# Editing a minibinder against an endodeoxyribonuclease

This site on an endodeoxyribonuclease mixes an exposed strand edge with hydrophobic patches and charges of both signs. The chemical problem for a 74-residue minibinder is to offer backbone hydrogen bonds, nonpolar surface and complementary charges in a single pose.

Target: MTVAALVLRLNGEPRGKGRPRVDARGAFPRIHTDSKTAKYERSVRAAAAAEMDGRDPFEGPVSVALRFRMPIPRSATKRVRAAMAAGEIAHTSRSDLDNMAKAILDALNTVAFADDAQICRLFCTKVYAETPGVDVKVEAFAPQAGAEQ

Starting binder: MSLEKEFISSMLKDKEISKKMLKIMKEFMEKAKDKDEFKETVELTDSKGKKYLFQMYYKRYPDDSLEVVTKKIK

Modelled complex:
């Protein structure tokens, strides 16, 4: 029995899910601000596919953990930047974590986990980092009756 | 087979229920995004007409981390 988690470390500033807009006929898609998000999602999907290396997507219940590495503001002083990079200053302002998570989940769908897989637990965090990106872990969800310590 | 294991097995066999879970999770997160904590009970019906209940739980922590969990209703 093989229980290999998908583990990814991707670079690139995290982006959130844009809302697609279509009229009744679909003639004028209004996704101008989503082009960077679409490229981001394609890069995530490609990296996930490469890491899966021909494995079938997880079909059963899964647990997903996401850690977003957020860019340090350009306005930060050198001292503040160093403190942020060292984890001494937390990223506590409310952010688009929900939309960023949705973008990752949509990118992973049908690649890391099947379209019909249940995501029993999603946990998302964020930190400041000099190299922005996202760390992803997808693993089979352990039943509560047999939870491991 | 315990009731919990039977329920999980039924969900895995019923792809229509499984396909709805990602959509339901995303919709749940949209409802909850302006809150620090939110719960909603979800009823699903498999292709055989059997009904299942579970609770979705959303928590936004003081450090702005985010957790979404699906729990069974006892």
């Amino acid at each position: 029995m093989t229980v290999a988690a998908l583990v990814l470390r991707l670079n690139g500033e995290p982006r959130g899910k844009g809302r697609p807009r279509v009229d009744a006929r679909g003639a004028f898609p209004r996704i101008h601000t989503d082009s960077k998000t679409a490229k981001y999602e394609r890069s995530v999907r490609a990296a996930a596919a490469a890491e899966m290396d021909g494995r079938d997507p997880f079909e059963g219940p899964v647990s997903v953990a996401l850690r977003f590495r957020m860019p340090i503001p350009r306005s930060a002083t050198k001292r503040v930047r160093a403190a942020m990079a060292a984890g001494e200053i937390a990223h506590t302002s409310r952010s688009d974590l929900d939309n960023m998570a949705k973008a990752i989940l949509d990118a992973l769908n049908t690649v890391a986990f099947a379209d019909d897989a249940q995501i029993c637990r999603l946990f998302c965090t964020k930190v400041y980092a000099e190299t922005p990106g996202v760390d992803v872990k997808v693993e089979a969800f352990a039943p509560q009756a047999g939870a491991e310590q | 087979m315990s009731l919990e294991k039977e329920f999980i097995s039924s969900m895995l066999k019923d792809k229509e229920i499984s396909k709805k879970m990602l959509k339901i999770m995303k919709e749940f997160m949209e409802k909850a995004k302006d809150k620090d904590e939110f719960k909603e009970t979800v009823e699903l019906t498999d292709s055989k007409g059997k009904k299942y209940l579970f609770q979705m739980y959303y928590k936004r922590y003081p450090d702005d981390s985010l957790e979404v969990v699906t729990k069974k209703i006892k």

All structures and outcomes here are computed, and none is measured. Every edit is to the binder.

## Asp34Asn, Ser65Ala and Val69Ile

How does this variant compare with the starting design in predicted affinity?

Result: It falls far short.

Before the edits, Ser65 on the binder's third strand rests against target Phe123 and Thr125. Loop residue Asp34 only grazes target Arg94, as strand residue Val69 does target Cys120 and Arg121. The variant sheds a hydroxyl and a charge and has no reliable pose, but no single edit can be blamed.

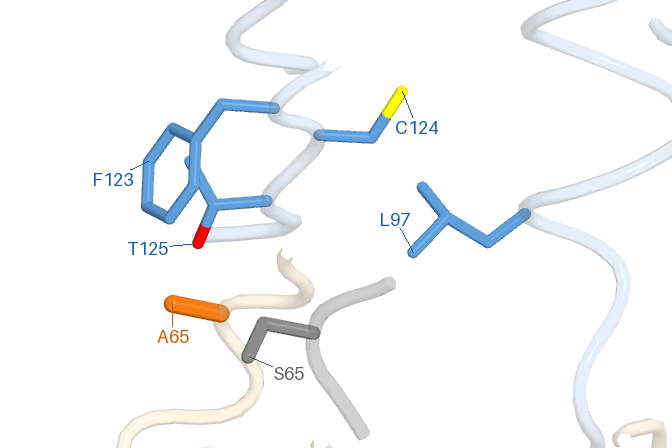
Ser65Ala near target Phe123 and Thr125, with the old side chain gray, the new one orange and target residues blue. Throughout, dashed lines are the polar contacts of just the one model drawn; the text follows the consensus of the predictions, so the two can differ.

## Arg60Ala, Asp63Ser and Leu66Asn

Does this variant outperform the starting design in modelled binding?

Result: No, it underperforms badly.

Arg60, on the second strand, forms a salt bridge with target Asp98, while loop residue Asp63 is peripheral. Leu66 pairs its backbone with target Cys124 and lies against target Leu97. No convincing pose remains, possibly because the bridge is removed and a polar amide replaces a hydrophobic side chain.

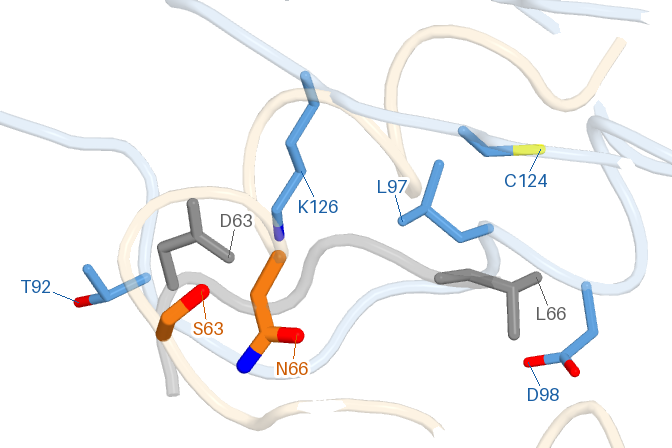
Leu66Asn and Asp63Ser laid onto the earlier pose, near target Leu97, Cys124 and Lys126.

## Ser18Val, Ser65Gln and Leu66Gln

Are these edits expected to increase affinity?

Result: No; a large decrease is expected.

Ser18, in the second helix, hydrogen-bonds to the backbone of target Asp116, which valine's side chain cannot do. Two glutamines also replace strand residues that sit against target Phe123 and Leu97. The variant cannot be placed confidently, and a polar residue at 66 is again one suspect among several.

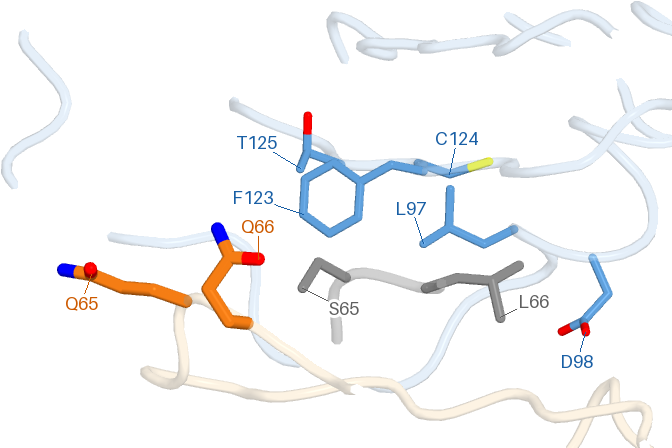
Leu66Gln and Ser65Gln laid onto the earlier pose, near target Leu97, Phe123 and Thr125.

## Ser18Asn

Can this variant out-bind the starting design in the model?

Result: No, it roughly ties.

Asparagine still touches target Asp116 but loses serine's hydrogen bond. That bond appears dispensable, at least with another small polar residue in place.

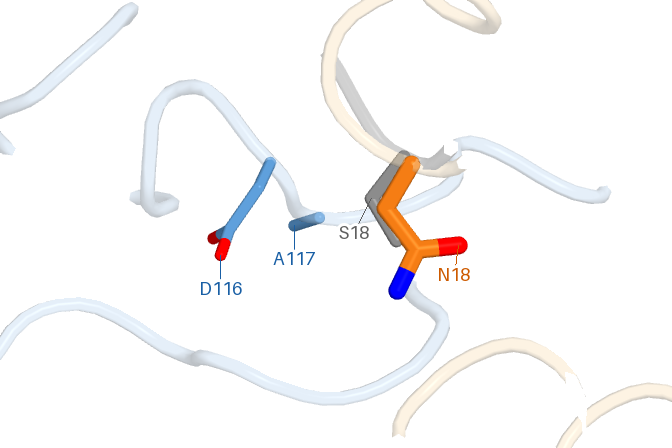
Ser18Asn beside target Asp116 and Ala117.

## Met11Tyr

How does this variant compare with the starting design in predicted affinity?

Result: It matches closely.

Met11, in the first helix, just brushes target Gln118, and tyrosine finds no lasting partner. Elsewhere, binder Met29 gains contact with target Lys102, while binder Arg60 and Leu66 lose target Leu97. The ring seems to add nothing useful.

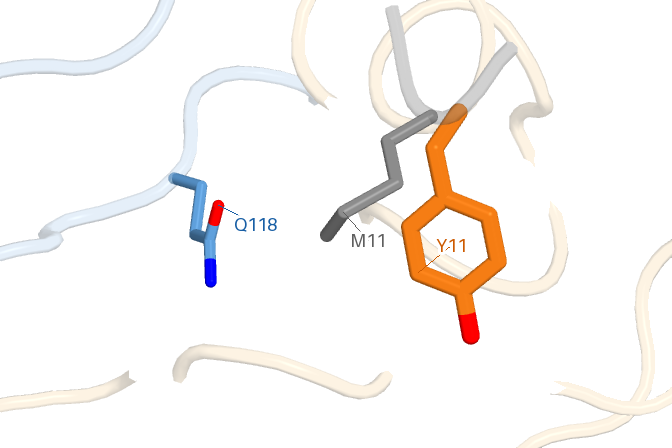
Met11Tyr near target Gln118.

## Met21His, Glu67Trp and Thr70Phe

Does this variant outperform the starting design in modelled binding?

Result: No, it does far worse.

Helix residue Met21 lies against target Gln118. On the third strand, Glu67 forms a salt bridge with target Arg121, and Thr70 pairs its backbone with target Cys120. No dependable pose survives. The bulky rings may disturb strand pairing, and tryptophan cannot replace glutamate's charge.

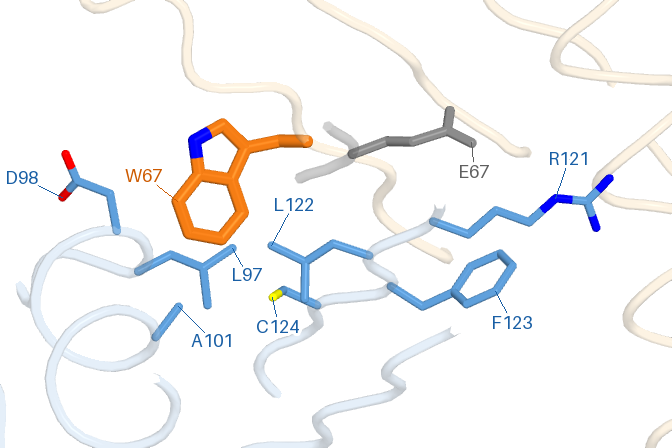
Glu67Trp near target Arg121, Leu122 and Phe123.

## Ser18Ala, Lys19Ile and Met25Gly

Are these edits expected to increase affinity?

Result: No; a steep drop is expected.

All three lie in the second helix, where Ser18 bonds to target Asp116, Lys19 skims target Asp115 and Met25 presses on target Ile119. The variant has no trustworthy pose. Glycine is a plausible cause, since it removes packing and tends to destabilize helices, but it is not tested alone.

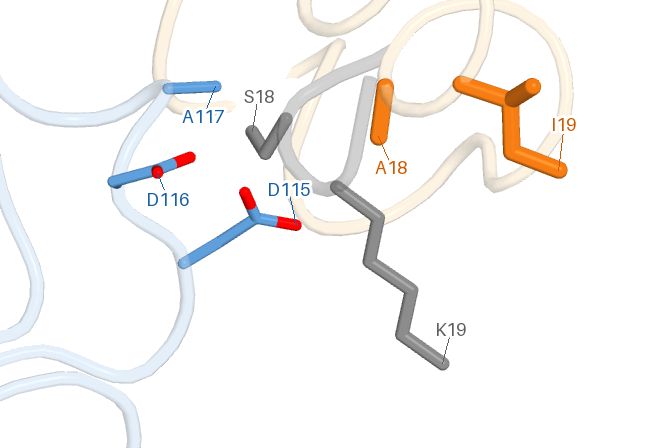
Ser18Ala and Lys19Ile near target Asp115, Asp116 and Ala117.

## Glu4Tyr, Leu22Lys and Val68Ile

Can this variant out-bind the starting design in the model?

Result: Yes, it can, and all three edits are carried forward.

In the first helix, Glu4 has no stable partner, whereas tyrosine packs against target Cys120. In the second, Leu22 touches target Leu105 and Asn109, whereas lysine forms a salt bridge with target Asp115. Ile68 keeps valine's backbone pairing and packing with target Leu122.

The pose also shifts. Binder Lys5 reaches target Pro61, and binder Ile8 reaches target Gly60 and Gln118, while the second helix gives up Met25's contact with target Ile119 and Lys26's with target Lys102. A better-seated first helix and the new charge pair may both help, but the credit belongs to the combination.

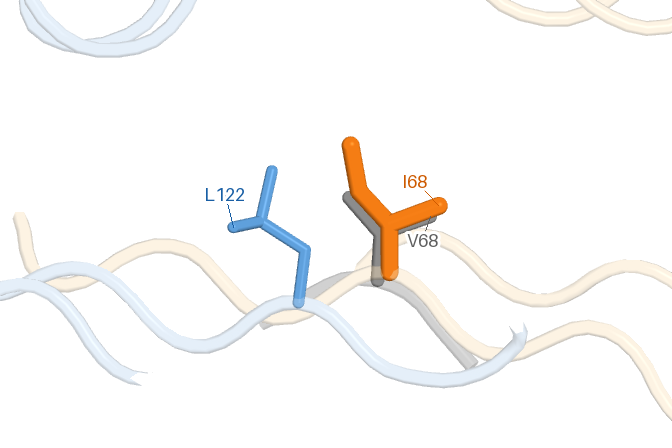
Val68Ile against target Leu122.

## Arg60Ala, Thr70Asp and Lys71Trp

How does this variant compare with the best design so far in predicted affinity?

Result: It falls well behind.

Arg60 now leans on target Arg94 despite their like charges. Thr70 pairs with target Cys120, and neighboring Lys71 has no regular partner. The variant yields no reliable pose. Aspartate suits strands poorly and may weaken the pairing, although Arg60Ala has now appeared in two variants that lose their pose.

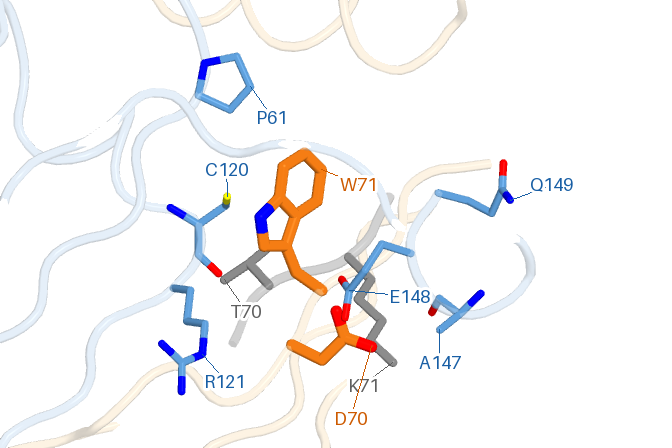
Lys71Trp and Thr70Asp laid onto the earlier pose, near target Pro61, Cys120 and Arg121.

## Ile8Val

Does this variant outperform the best design so far in modelled binding?

Result: Yes, it does, and Val8 is kept.

Valine touches the same target residues as isoleucine: Gly60, Pro61 and Gln118. Binder Met1 now reaches target Cys120, and binder Tyr4 hydrogen-bonds to the backbone of target Ala117, though binder Asp64 loses its bonds to target Ser95. Removing one methylene group may let the first helix settle more snugly.

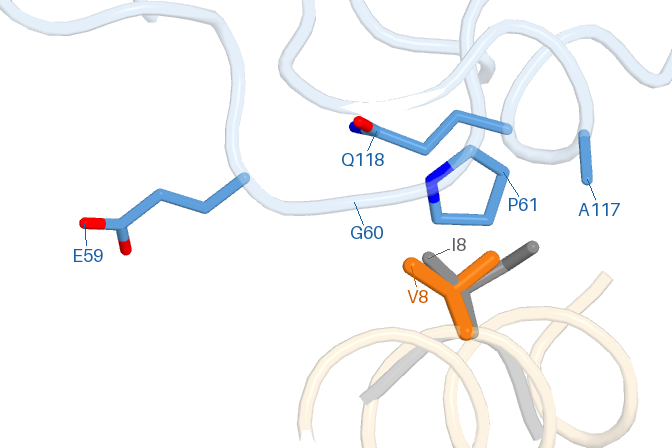
Ile8Val against target Gly60, Pro61 and Gln118.

## Lys71Arg

Is this edit expected to increase affinity?

Result: No; little change is expected.

Neither side chain holds on to the target from this end of the third strand, and the charge is conserved. Elsewhere, binder Asp64 regains a bond to target Ser95 and binder Met1 leaves target Pro61.

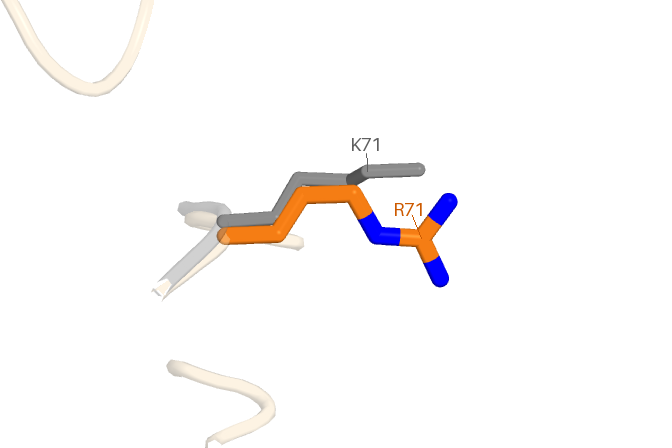
Lys71Arg, with no target residue close enough to be drawn.

## Lys5His, Tyr58His and Glu67Ile

Can this variant out-bind the best design so far in the model?

Result: No, it falls far short.

Lys5 lies against target Pro61, while Tyr58, on the second strand, no longer has a steady target partner. Isoleucine at 67 cannot keep the salt bridge to target Arg121. Both variants that replace Glu67 lack a convincing pose, which suggests the bridge matters, though neither isolates it.

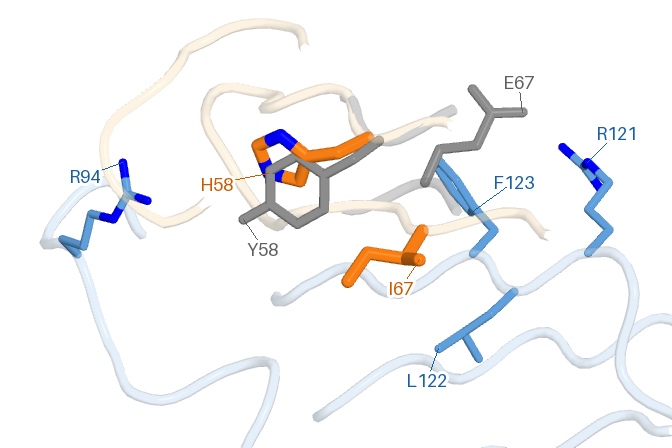
Glu67Ile and Tyr58His laid onto the earlier pose, near target Arg94, Arg121 and Phe123.

## Val69Ile

How does this variant compare with the best design so far in predicted affinity?

Result: The two are closely matched.

Both strand-friendly side chains only graze target Cys120 and Arg121. Binder Met1 loses target Pro61 and Cys120, and binder Met25 loses target Ala117, at no evident cost. This tolerance points toward Asp34Asn or Ser65Ala in the first variant, although the background differs.

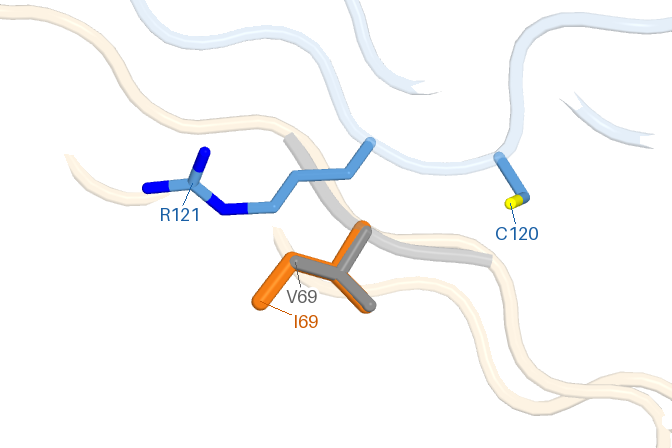
Val69Ile near target Cys120 and Arg121.

## Leu12Ile, Tyr61Trp and Ile68Val

Does this variant outperform the best design so far in modelled binding?

Result: No, it underperforms by a wide margin.

Helix position 12 still touches target Gln118, and strand position 61 still skims target Phe123. Val68 keeps its backbone pairing with target Leu122 but loses the side-chain packing. Binder Lys22 gains a bridge to target Asp116, while binder Met1 loses contacts. The shifted pose may need isoleucine's extra reach at 68, but the other edits could contribute.

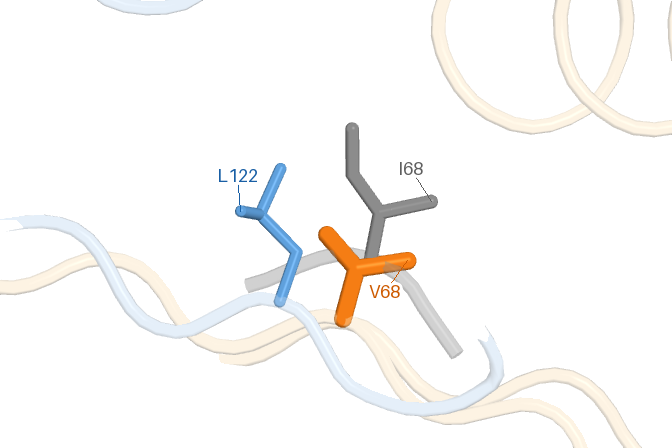
Ile68Val beside target Leu122.

## Arg60Glu

Is this edit expected to increase affinity?

Result: No; a decrease is expected.

Glutamate turns the like-charge encounter with target Arg94 into a salt bridge, and binder Leu66 gains packing on target Cys124. However, binder Met21 and Met25 lose target Ala117, and binder Met1 loses target Pro61. The local contacts do not explain the decline; arginine may help hold the overall pose.

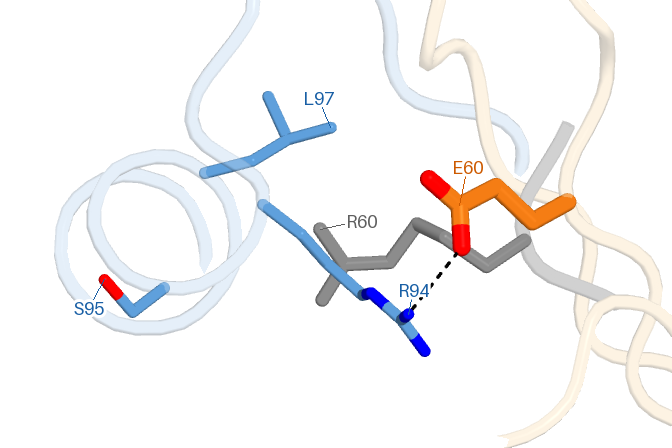
Arg60Glu near target Arg94, Ser95 and Leu97.

## Ser2Gly, Val8Ala and Asp64Glu

Can this variant out-bind the best design so far in the model?

Result: No, it trails far behind.

Glycine loses Ser2's faint contact with target Gln149. Ala8 keeps target Pro61 but no longer reaches Gly60 or Gln118, and binder Tyr4 loses its bond to target Ala117. On the third strand, the longer Glu64 fails to keep aspartate's salt bridge with target Lys126. Alanine may be too small and glutamate too long, though their effects cannot be separated.

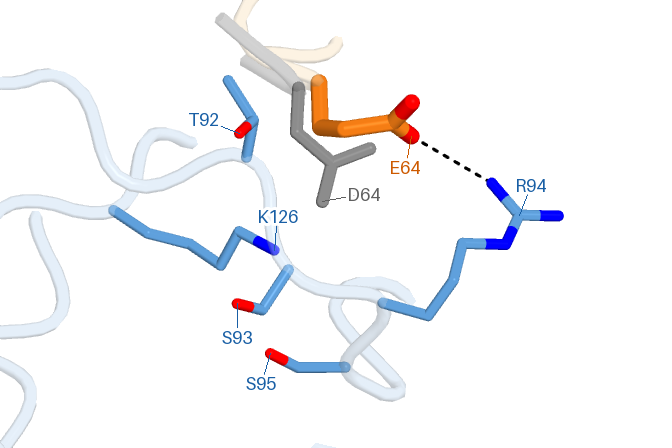
Asp64Glu near target Arg94 and Lys126.

## Lys22Tyr

How does this variant compare with the best design so far in predicted affinity?

Result: It falls far short.

Lysine's salt bridge to target Asp115 disappears, and tyrosine merely brushes target Lys102. Binder Met11 also leaves target Gln118, and binder Met1 leaves target Cys120. This single edit suggests that the shifted pose relies on a positive charge facing Asp115.

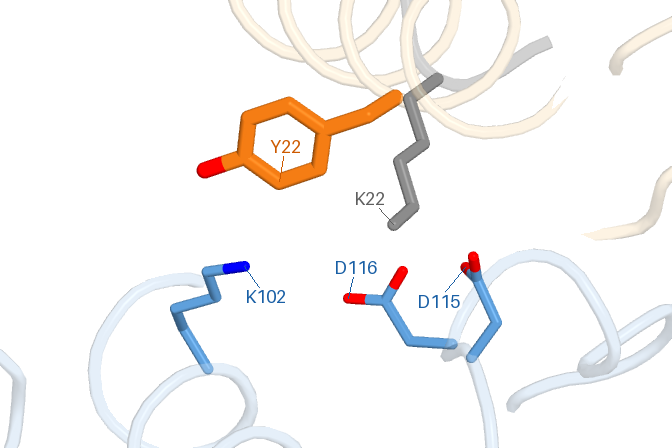
Lys22Tyr near target Lys102, Asp115 and Asp116.

## Leu66Ile

Does this variant outperform the best design so far in modelled binding?

Result: No, they perform about alike.

Isoleucine preserves the backbone pairing with target Cys124 and the contact with target Leu97, and adds packing on Cys124, while binder Met1 loses contacts. Unlike the amides tried here earlier, it keeps the position hydrophobic, which may be what counts.

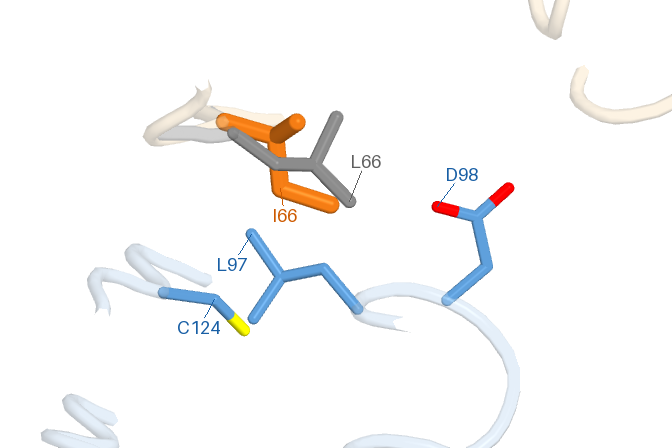
Leu66Ile near target Leu97 and Cys124.

## The final design

The best design overall carries Glu4Tyr, Ile8Val, Leu22Lys and Val68Ile. It is predicted to bind far better than the starting design, with a confidently modelled interface.

Final binder: MSLYKEFVSSMLKDKEISKKMKKIMKEFMEKAKDKDEFKETVELTDSKGKKYLFQMYYKRYPDDSLEIVTKKIK

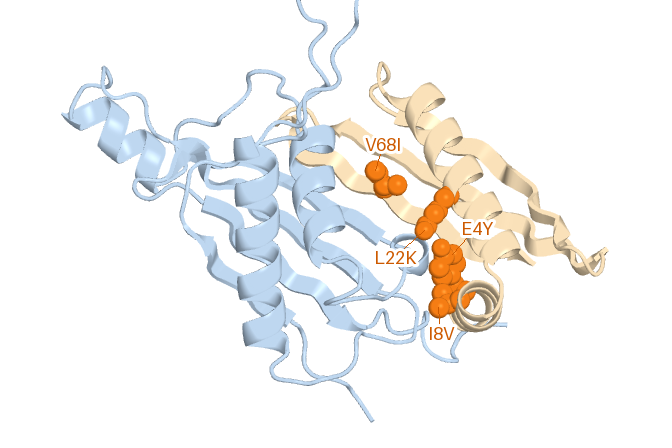
The whole final complex, with the target pale blue, the binder pale orange and side chains that differ from the start shown as orange spheres.

## What this target wants from a binder

The predictions favor a strand that pairs binder positions 66, 68 and 70 with the backbone of target Cys124, Leu122 and Cys120. Leucine or isoleucine suits 66, and isoleucine appears to suit 68. Binder Asp64 and Glu67 supply negative charges for target Lys126 and Arg121, although neither is tested alone.

The clearest preferences are for valine over isoleucine at 8, against target Gly60, Pro61 and Gln118; lysine over tyrosine at 22, facing target Asp115; and arginine over glutamate at 60, despite nearby target Arg94. Binder Tyr4 adds packing on target Pro61 and Cys120 and a hydrogen bond to target Ala117. Conservative swaps at 18, 69 and 71 make little predicted difference.

The predictions argue against removing the charge at 22 or reversing it at 60. Less certainly, since these edits come in groups, they disfavor polar residues at 66, uncharged residues at 67, bulky or acidic residues at 70, alanine at 8 and glycine at 25.